# A minibinder against a Nocardia winged helix-turn-helix regulator

The target, a winged helix-turn-helix transcriptional regulator from Nocardia: MPRRNYDHFCSVSRALDVVGDRWSLLVVRELSSGPRRYSDLFADLPGISTDMLATRLRDLEQDGILIRRRVGPRAATTVYELTESGAALRPVLEALSDWGTPRLGTRRATDAVRAHWFALPLGHAVARQLPQGSATVHIGDAVFHYVIDHDTITHHDGPATDPDREFHLQLDEAIEVALGAPLTAAQAER

The 63-residue starting binder: MKEVLRILKERGYNYVDEPGALILIREMEEEGASPEEIVRYFEKVAKDDPFNFRFLKEEELAQ

Here is the predicted structure of the unmutated complex.
């Protein structure tokens, strides 16, 4: 099916021509901490079909939002990675997360959850305790880290090297912090 | 690739040859997975996501 544009001379419309399709910004969300294999993306976008994921990746690549790159021994593994243009969407994801947080409601039994989805909302809580530096966050078995430099918060796969802070949360605690609860000394001491 | 697709089609998985499924099979082959390992993975995906028509068996569609 051919792609359709709005044909509006409007910056919002132009942005939506690129990322306005279902799943497109969620694919960007999954690439925000680092590169991913196709199977990683498929696993962390529950409900997407393989056909839809392939289509979204092709279209985002064509629009310069991500690239495919070969990595690993003998360059045997293909990963998808945001370009500089794609990475510039991180503030858009942050704004969506902030706007969407009051709409989370009570977790339903049918809701899928992934620990790293909280990297955006937890960033505010970490930045309140660490205005500059790095912090490692564990949520169960998941681990990622923040780099905070004045007004910017970025999040990345894995633990930080020599972090200024380290937090250990259970998933329920991460949900509460995302909804506004403070990070506690007990979470820092585990 | 053709071996994995043939086995899956023999087992009644009629929708595994679309572009996304082929990307996934190629990824697993390039990482060293055997045809048997790849077939088991696709059977697990089909079981875990019953709304993904790309992995439904033919008899599941006949009703």
């Amino acid at each position: 099916m051919p792609r359709r544009n709005y044909d509006h001379f409007c910056s919002v419309s132009r942005a939506l021509d690129v990322v306005g399709d279902r799943w497109s910004l969620l694919v960007v969300r999954e690439l925000s901490s680092g590169p991913r294999r196709y199977s990683d993306l498929f696993a962390d976008l529950p409900g997407i079909s393989t056909d839809m994921l392939a289509t979204r990746l092709r279209d985002l690549e064509q629009d310069g939002i991500l690239i495919r790159r070969r990595v690993g021994p003998r360059a045997a593994t293909t990963v998808y990675e945001l370009t500089e243009s794609g990475a510039a969407l991180r503030p858009v994801l942050e704004a969506l997360s902030d706007w969407g947080t009051p709409r989370l409601g009570t977790r339903r039994a049918t809701d899928a959850v992934r620990a790293h989805w909280f990297a955006l909302p937890l960033g505010h809580a970490v930045a309140r305790q660490l205005p500059q530096g790095s912090a490692t966050v564990h949520i169960g078995d998941a681990v990622f880290h923040y780099v905070i430099d004045h007004d910017t918060i970025t999040h990345h796969d894995g633990p930080a090297t020599d972090p200024d802070r380290e937090f250990h949360l259970q998933l329920d605690e991460a949900i509460e912090v995302a909804l506004g609860a403070p990070l506690t000394a007990a979470q820092a001491e585990r | 690739m053709k071996e994995v697709l043939r086995i899956l089609k023999e087992r009644g998985y009629n929708y595994v040859d679309e572009p996304g499924a082929l990307i996934l099979i190629r990824e697993m082959e390039e990482e060293g997975a055997s045809p048997e390992e790849i077939v088991r993975y696709f059977e697990k995906v089909a079981k875990d996501d019953p709304f993904n028509f790309r992995f439904l068996k033919e008899e599941e569609l006949a009703q």

The binder's helix 2 lay against target Y38 and S39, with E30 and E31 forming salt bridges to target R70 and R37. V45 in helix 3 touched target F42, while loop residue E18 and helix 4 met target S49, T50 and D51.

All structures and binding outcomes here were computed, not measured. Each design was made from the baseline, the best design up to that point, and compared with it.

## 1. E30D/N52H/R54K

The E30D/N52H/R54K variant's predicted affinity was maintained. The shorter D30 lost the salt bridge to target R70, while K54 preserved the one to target D51. H52 hydrogen-bonded to the target backbone at I48 and T50, so gains and losses may have cancelled. The starting design remained the baseline.

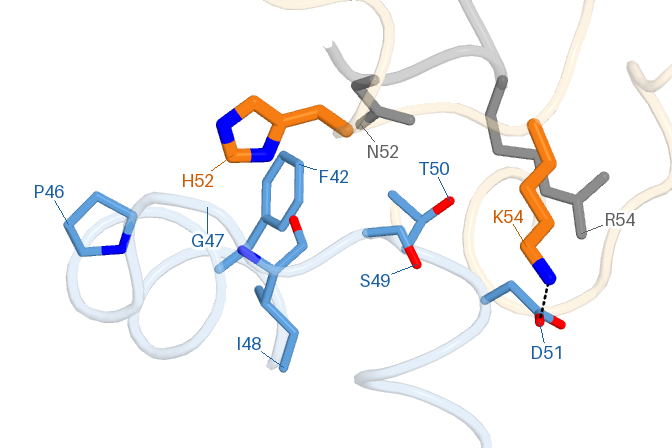
N52H and R54K near target F42 and I48–D51, with old side chains gray, new ones orange and target residues blue. Here and below, any dashes link polar atoms that lie close in one sampled model; a bond that most other predictions lack is treated as absent in the text.

## 2. F55Y

Between the baseline and F55Y, neither was the better predicted binder. F55 in helix 4 had rested on target T50, whereas the tyrosine found no stable partner. That contact apparently mattered little, and the baseline stood.

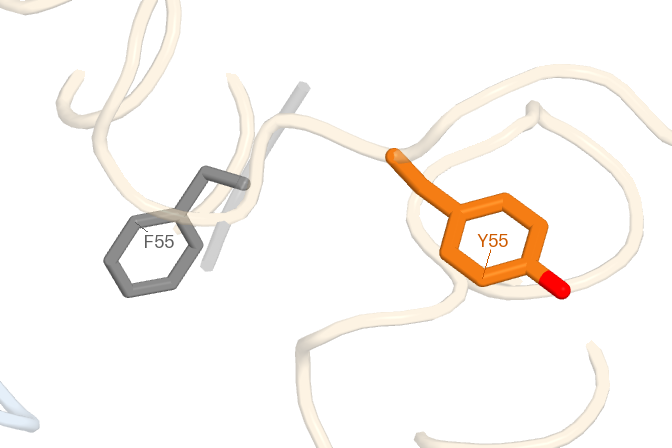
F55Y, with the old binder overlaid on the new pose and no target residue near enough to draw.

## 3. L24F/E27Q/E31Q

With L24F/E27Q/E31Q, modelled binding dropped sharply, and no reliable pose emerged. L24 had packed against target Y38 and S39, with both glutamates beside target R37. Added bulk or lost negative charge on helix 2 could each have been responsible.

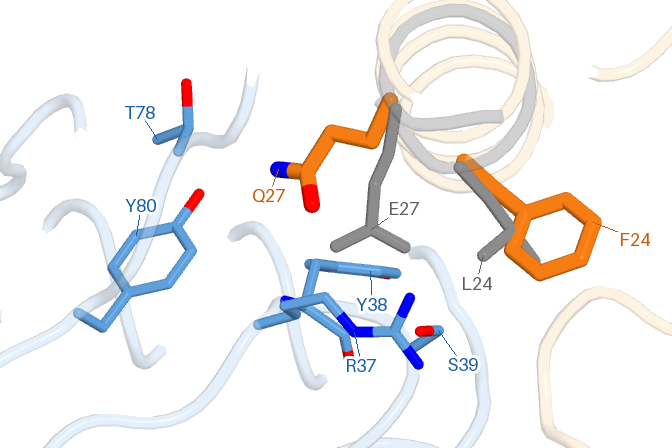
E27Q and L24F overlaid on the earlier pose, near target R37, Y38 and S39.

## 4. D49N/F55Y

D49N/F55Y was a predicted upgrade and became the baseline. Loop residue D49 had only grazed target I48, but the neutral asparagine hydrogen-bonded to the backbone of target G47. Binder Y15 also engaged target D51, although R54 lost its salt bridge there. Since F55Y alone had been neutral, D49N probably drove the gain.

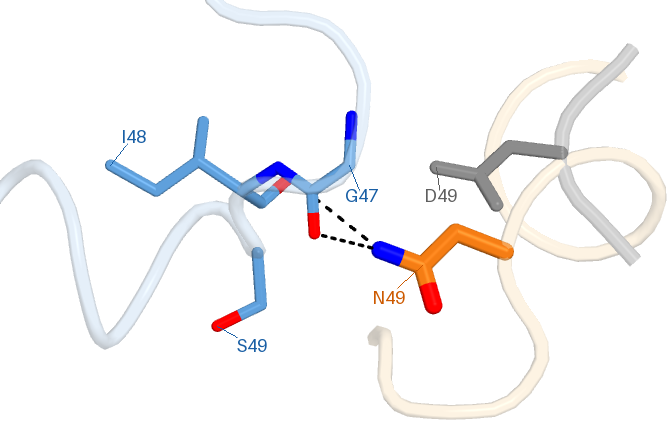
D49N beside target G47, I48 and S49.

## 5. N52Q

N52Q made for a worse predicted binder. N52 had hydrogen-bonded to target T50, including its backbone. The longer amide reached target F42 and I48 instead, and binder Y15 lost target D51. In this pose, the new contacts seemingly did not repay those losses.

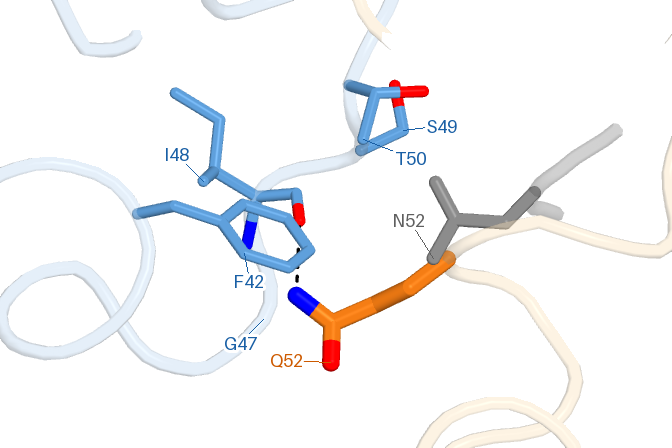
N52Q among target F42, I48, S49 and T50.

## 6. I23Y/E31Q/N49Q

The I23Y/E31Q/N49Q variant's predicted affinity decreased greatly, and its placement was uncertain. The mutations altered I23's packing partner role at target Y38, removed the charge facing target R37, and lengthened the amide bonded to target G47. Their effects could not be separated.

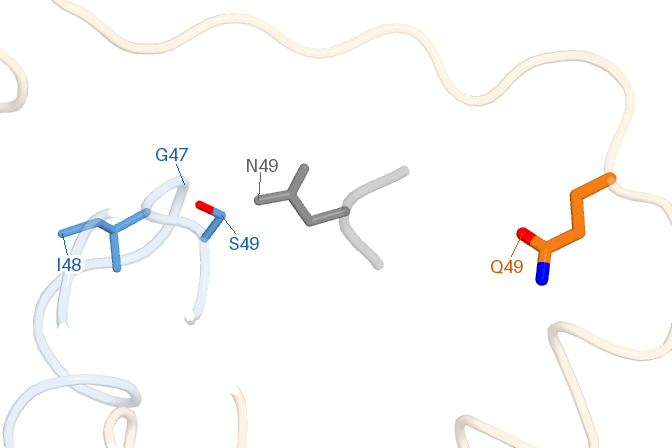
N49Q overlaid on the earlier pose, near target G47, I48 and S49.

## 7. E18Y/N52H/F53L

Of the baseline and E18Y/N52H/F53L, the baseline was by far the better predicted binder. The variant could not be placed reliably. All three original residues had contacted target T50, two through hydrogen bonds, so losing that cluster may have outweighed any relief of repulsion between E18 and target D51.

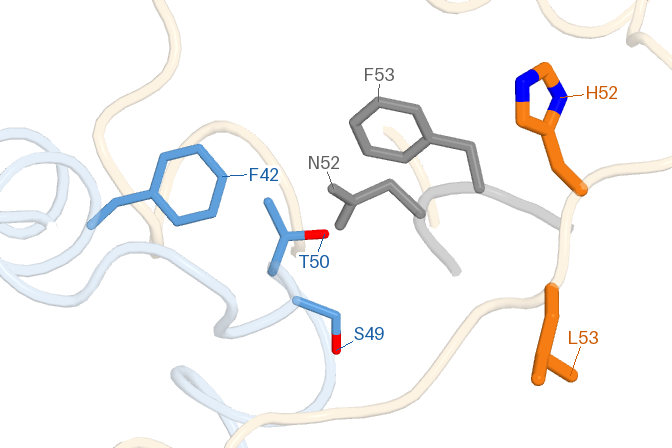
N52H and F53L overlaid on the earlier pose, near target F42, S49 and T50.

## 8. Y41F/N52Q

With Y41F/N52Q, modelled binding fell, and the baseline stayed. The binder shifted: F41 in helix 3, now without a hydroxyl, packed against target S39, F42 and A43, where tyrosine had only brushed target F42. Q52 gave up its hydrogen bonds to target T50 and lay against target P46 and G47, perhaps a poor trade for an amide.

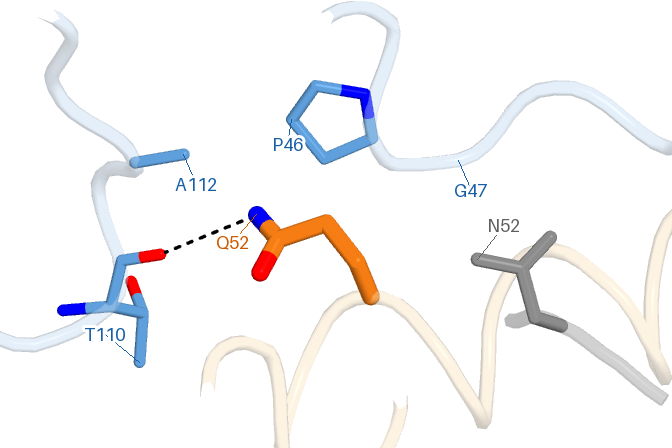
N52Q near target P46, G47, T110 and A112, with the old binder overlaid on the new pose.

## 9. P35A/N52Q

P35A/N52Q was a predicted downgrade. Position 35 in helix 3 made no lasting target contact with either side chain. Q52 behaved much as in design 5, while Y15 and N49 lost their hydrogen bonds to target D51 and G47. The glutamine was the likelier cause.

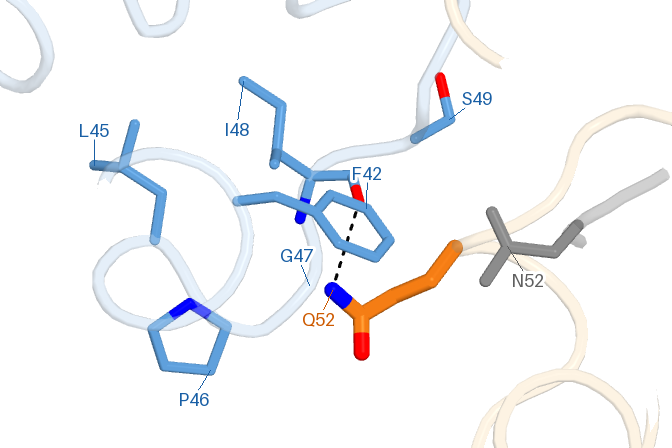
N52Q near target F42 and L45–S49, with the old binder overlaid on the new pose.

## 10. Y41F/N52Q/E60K

Y41F/N52Q/E60K made for a far better predicted binder and became the baseline. As in design 8, the binder shifted, F41 settled against target S39, F42 and A43, and the backbones of G20 and A21 hydrogen-bonded to target Y38, D51 and T50. This time Q52 also reached target A112 and hydrogen-bonded to the backbone of target T110.

Only E60K distinguished this design from design 8, yet loop position 60 had no persistent target contact before or after. The charge reversal may have acted at a distance; the contacts did not explain it.

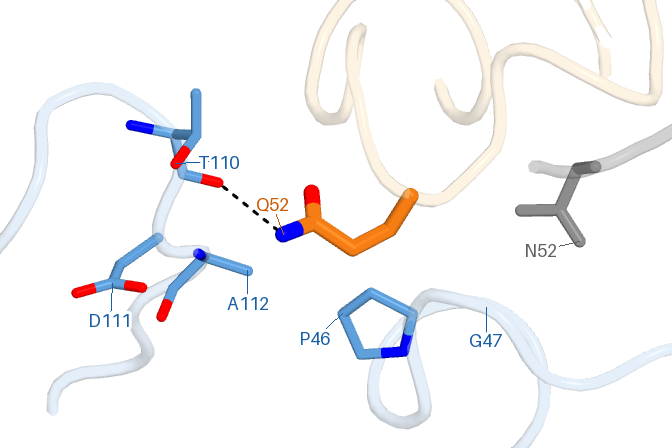
N52Q near target P46, G47 and T110–A112, with the old binder overlaid on the new pose.

## 11. F41I/F53K

The F41I/F53K variant's predicted affinity decreased steeply, with no dependable pose. F41 and F53 had both packed against target F42, and F53 also covered target P46 and G47. A branched side chain and a charged one were probably poor replacements for two rings on this largely nonpolar patch.

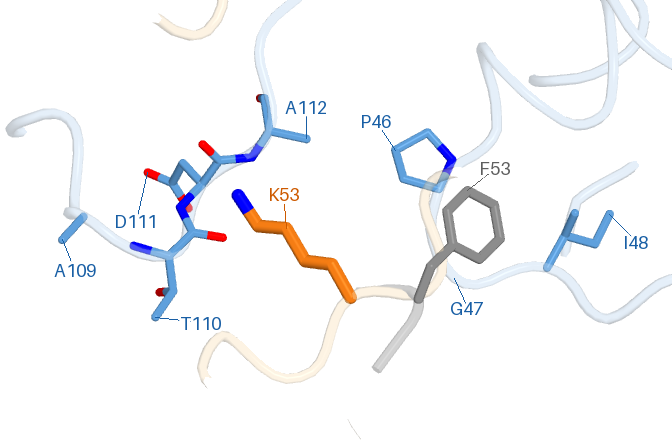
F53K near target P46–I48 and A109–A112.

## 12. E18S/L24A/E31R

Of the baseline and E18S/L24A/E31R, the model strongly preferred the baseline and left the variant's pose unresolved. Serine removed a like charge near target D51, but alanine cut back the side chain touching target Y38 and F42. Arginine also put a positive charge where E31 had paired with target R37, plausibly causing repulsion.

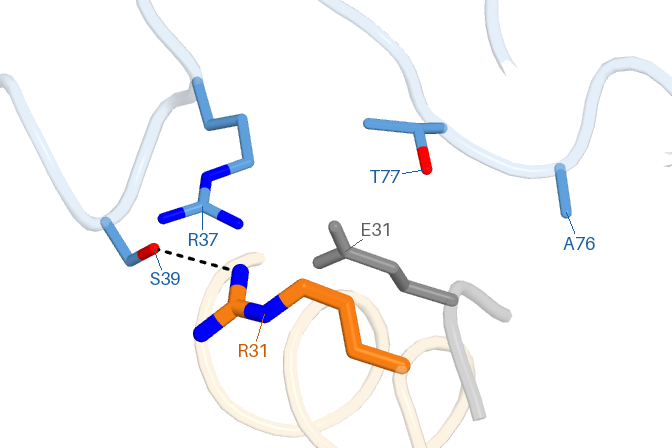
E31R near target R37, S39, A76 and T77.

## 13. N49H/F53Y

With N49H/F53Y, modelled binding dropped heavily and the binder moved. N49 had touched target P46 and hydrogen-bonded to target R114, whereas histidine only lay against target G47. Y53 left the patch at target F42, P46 and G47 to hydrogen-bond with target T50, suggesting that its hydroxyl favored more polar surroundings.

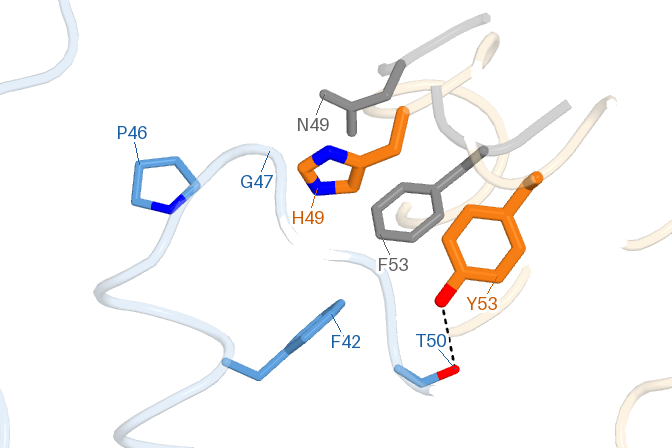
F53Y and N49H near target F42, P46, G47 and T50, with the old binder overlaid on the new pose.

## 14. E27P/E30D

E27P/E30D was a large predicted downgrade, without a trustworthy pose. E27 had packed against target T78 and hydrogen-bonded to target Y80. Proline could not supply that bond and probably distorted helix 2, while aspartate may have fallen short of target R70, as in design 1.

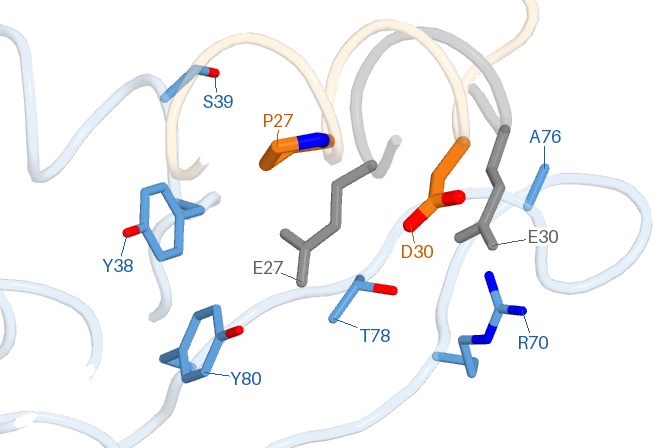
E30D and E27P overlaid on the earlier pose, near target Y38, R70, T78 and Y80.

## 15. A21M

A21M made for a better predicted binder and became the baseline. Near the start of helix 2, methionine kept alanine's backbone hydrogen bond and packing with target T50, and its longer nonpolar chain may have covered the threonine more fully. Packing around target F42 also rearranged, with binder F42 and V45 replacing L24 and F41.

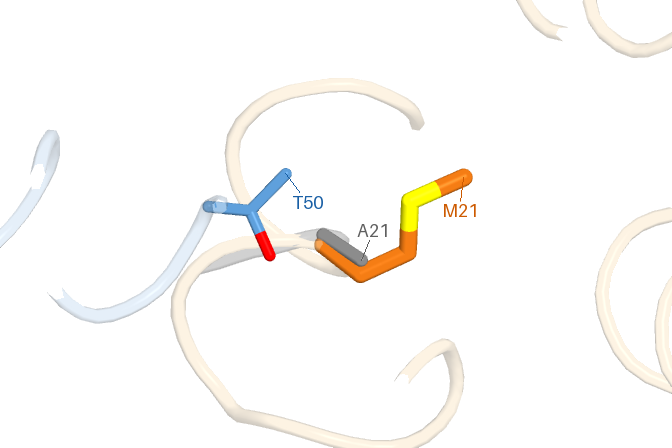
A21M against target T50.

## 16. N49D/Q52N/Y55F

The N49D/Q52N/Y55F variant's predicted affinity decreased markedly, and the pose changed. These reversions cost N49's hydrogen bond to target R114, Q52's to the backbone of target T110, and Y55's to the backbone of target I48. The shorter N52 bonded to target G47 instead. Starting residues apparently no longer suited the repositioned interface.

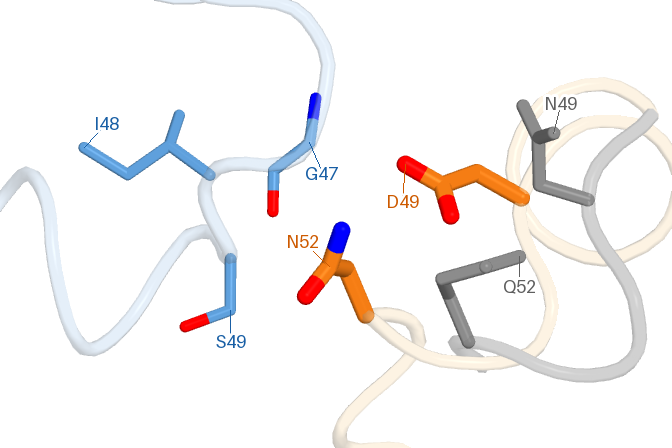
Q52N and N49D near target G47, I48 and S49, with the old binder overlaid on the new pose.

## 17. I23A/F53W

Of the baseline and I23A/F53W, the baseline was much the better predicted binder. Tryptophan kept F53's contacts and added target L45 and I48. However, A23 no longer reached target Y38, and G20 lost its backbone hydrogen bond to that residue. Either the lost packing or the larger ring could have been responsible.

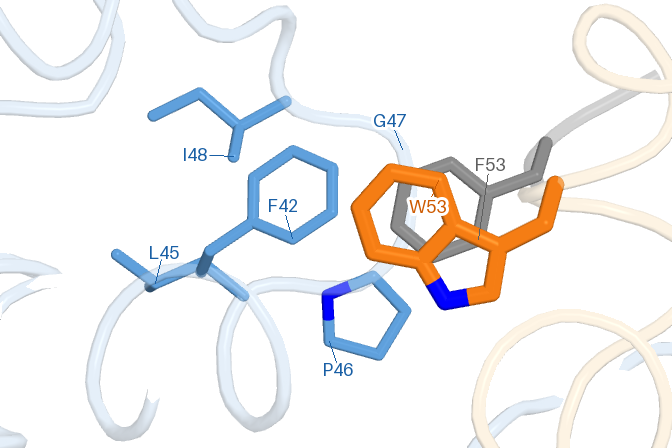
F53W against target F42 and L45–I48.

## 18. E31D

With E31D, modelled binding dropped sharply. Aspartate kept the salt bridge to target R37 but lost the hydrogen bond and packing with target T77. The binder shifted, and E27 let go of target T78 and Y80. Charge alone was evidently insufficient, and glutamate's extra methylene probably held helix 2 in register.

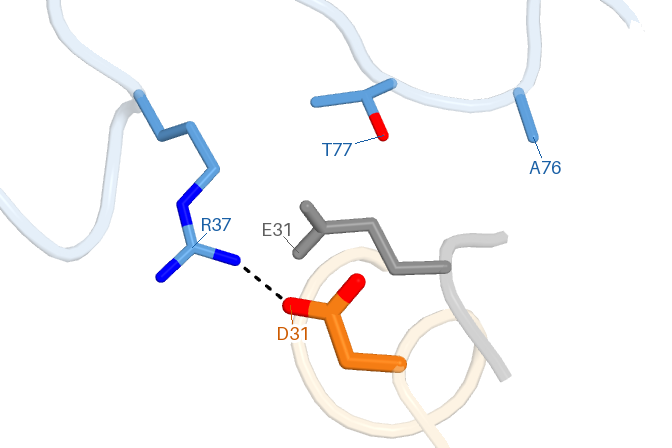
E31D near target R37, A76 and T77.

## What this target wants from a binder

The best design was design 15, which carried A21M/Y41F/D49N/N52Q/F55Y/E60K. It had a confidently modelled interface and was predicted to bind far better than the start.

Its sequence: MKEVLRILKERGYNYVDEPGMLILIREMEEEGASPEEIVRFFEKVAKDNPFQFRYLKEEKLAQ

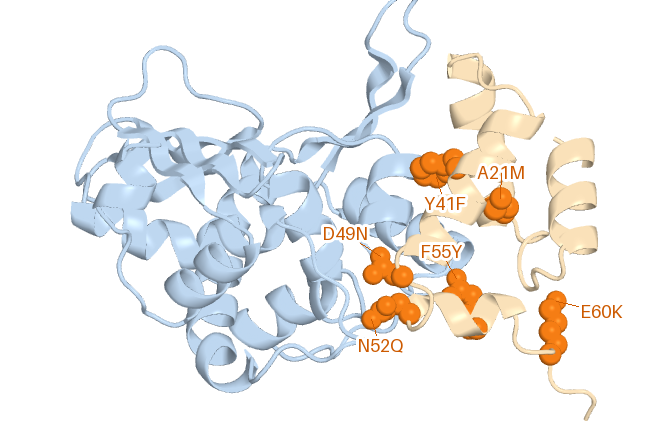
The final complex, with the target pale blue, the binder pale orange and side chains changed from the start as orange spheres.

The predictions favored an acidic end to helix 2: E27 at target T78 and Y80, E30 at target R70, and E31 at target R37 and T77. Along the same helix, they favored nonpolar M21 on target T50, I23 and L24 on target Y38, and backbone hydrogen bonds from positions 20 and 21.

Around target F42, A43 and P46, the preferred surface was hydrophobic, built from binder F41, F42, V45 and F53. Beyond it, neutral polar N49, Q52 and Y55 suited target R114 and the backbones of target T110 and I48. Q52 was favored only alongside F41 and K60.

The clearest change to avoid was shortening E31. Designs that removed its negative charge, trimmed I23 or L24, put proline in helix 2 or replaced F53 were also predicted to bind far worse, though each of those changes came with other mutations.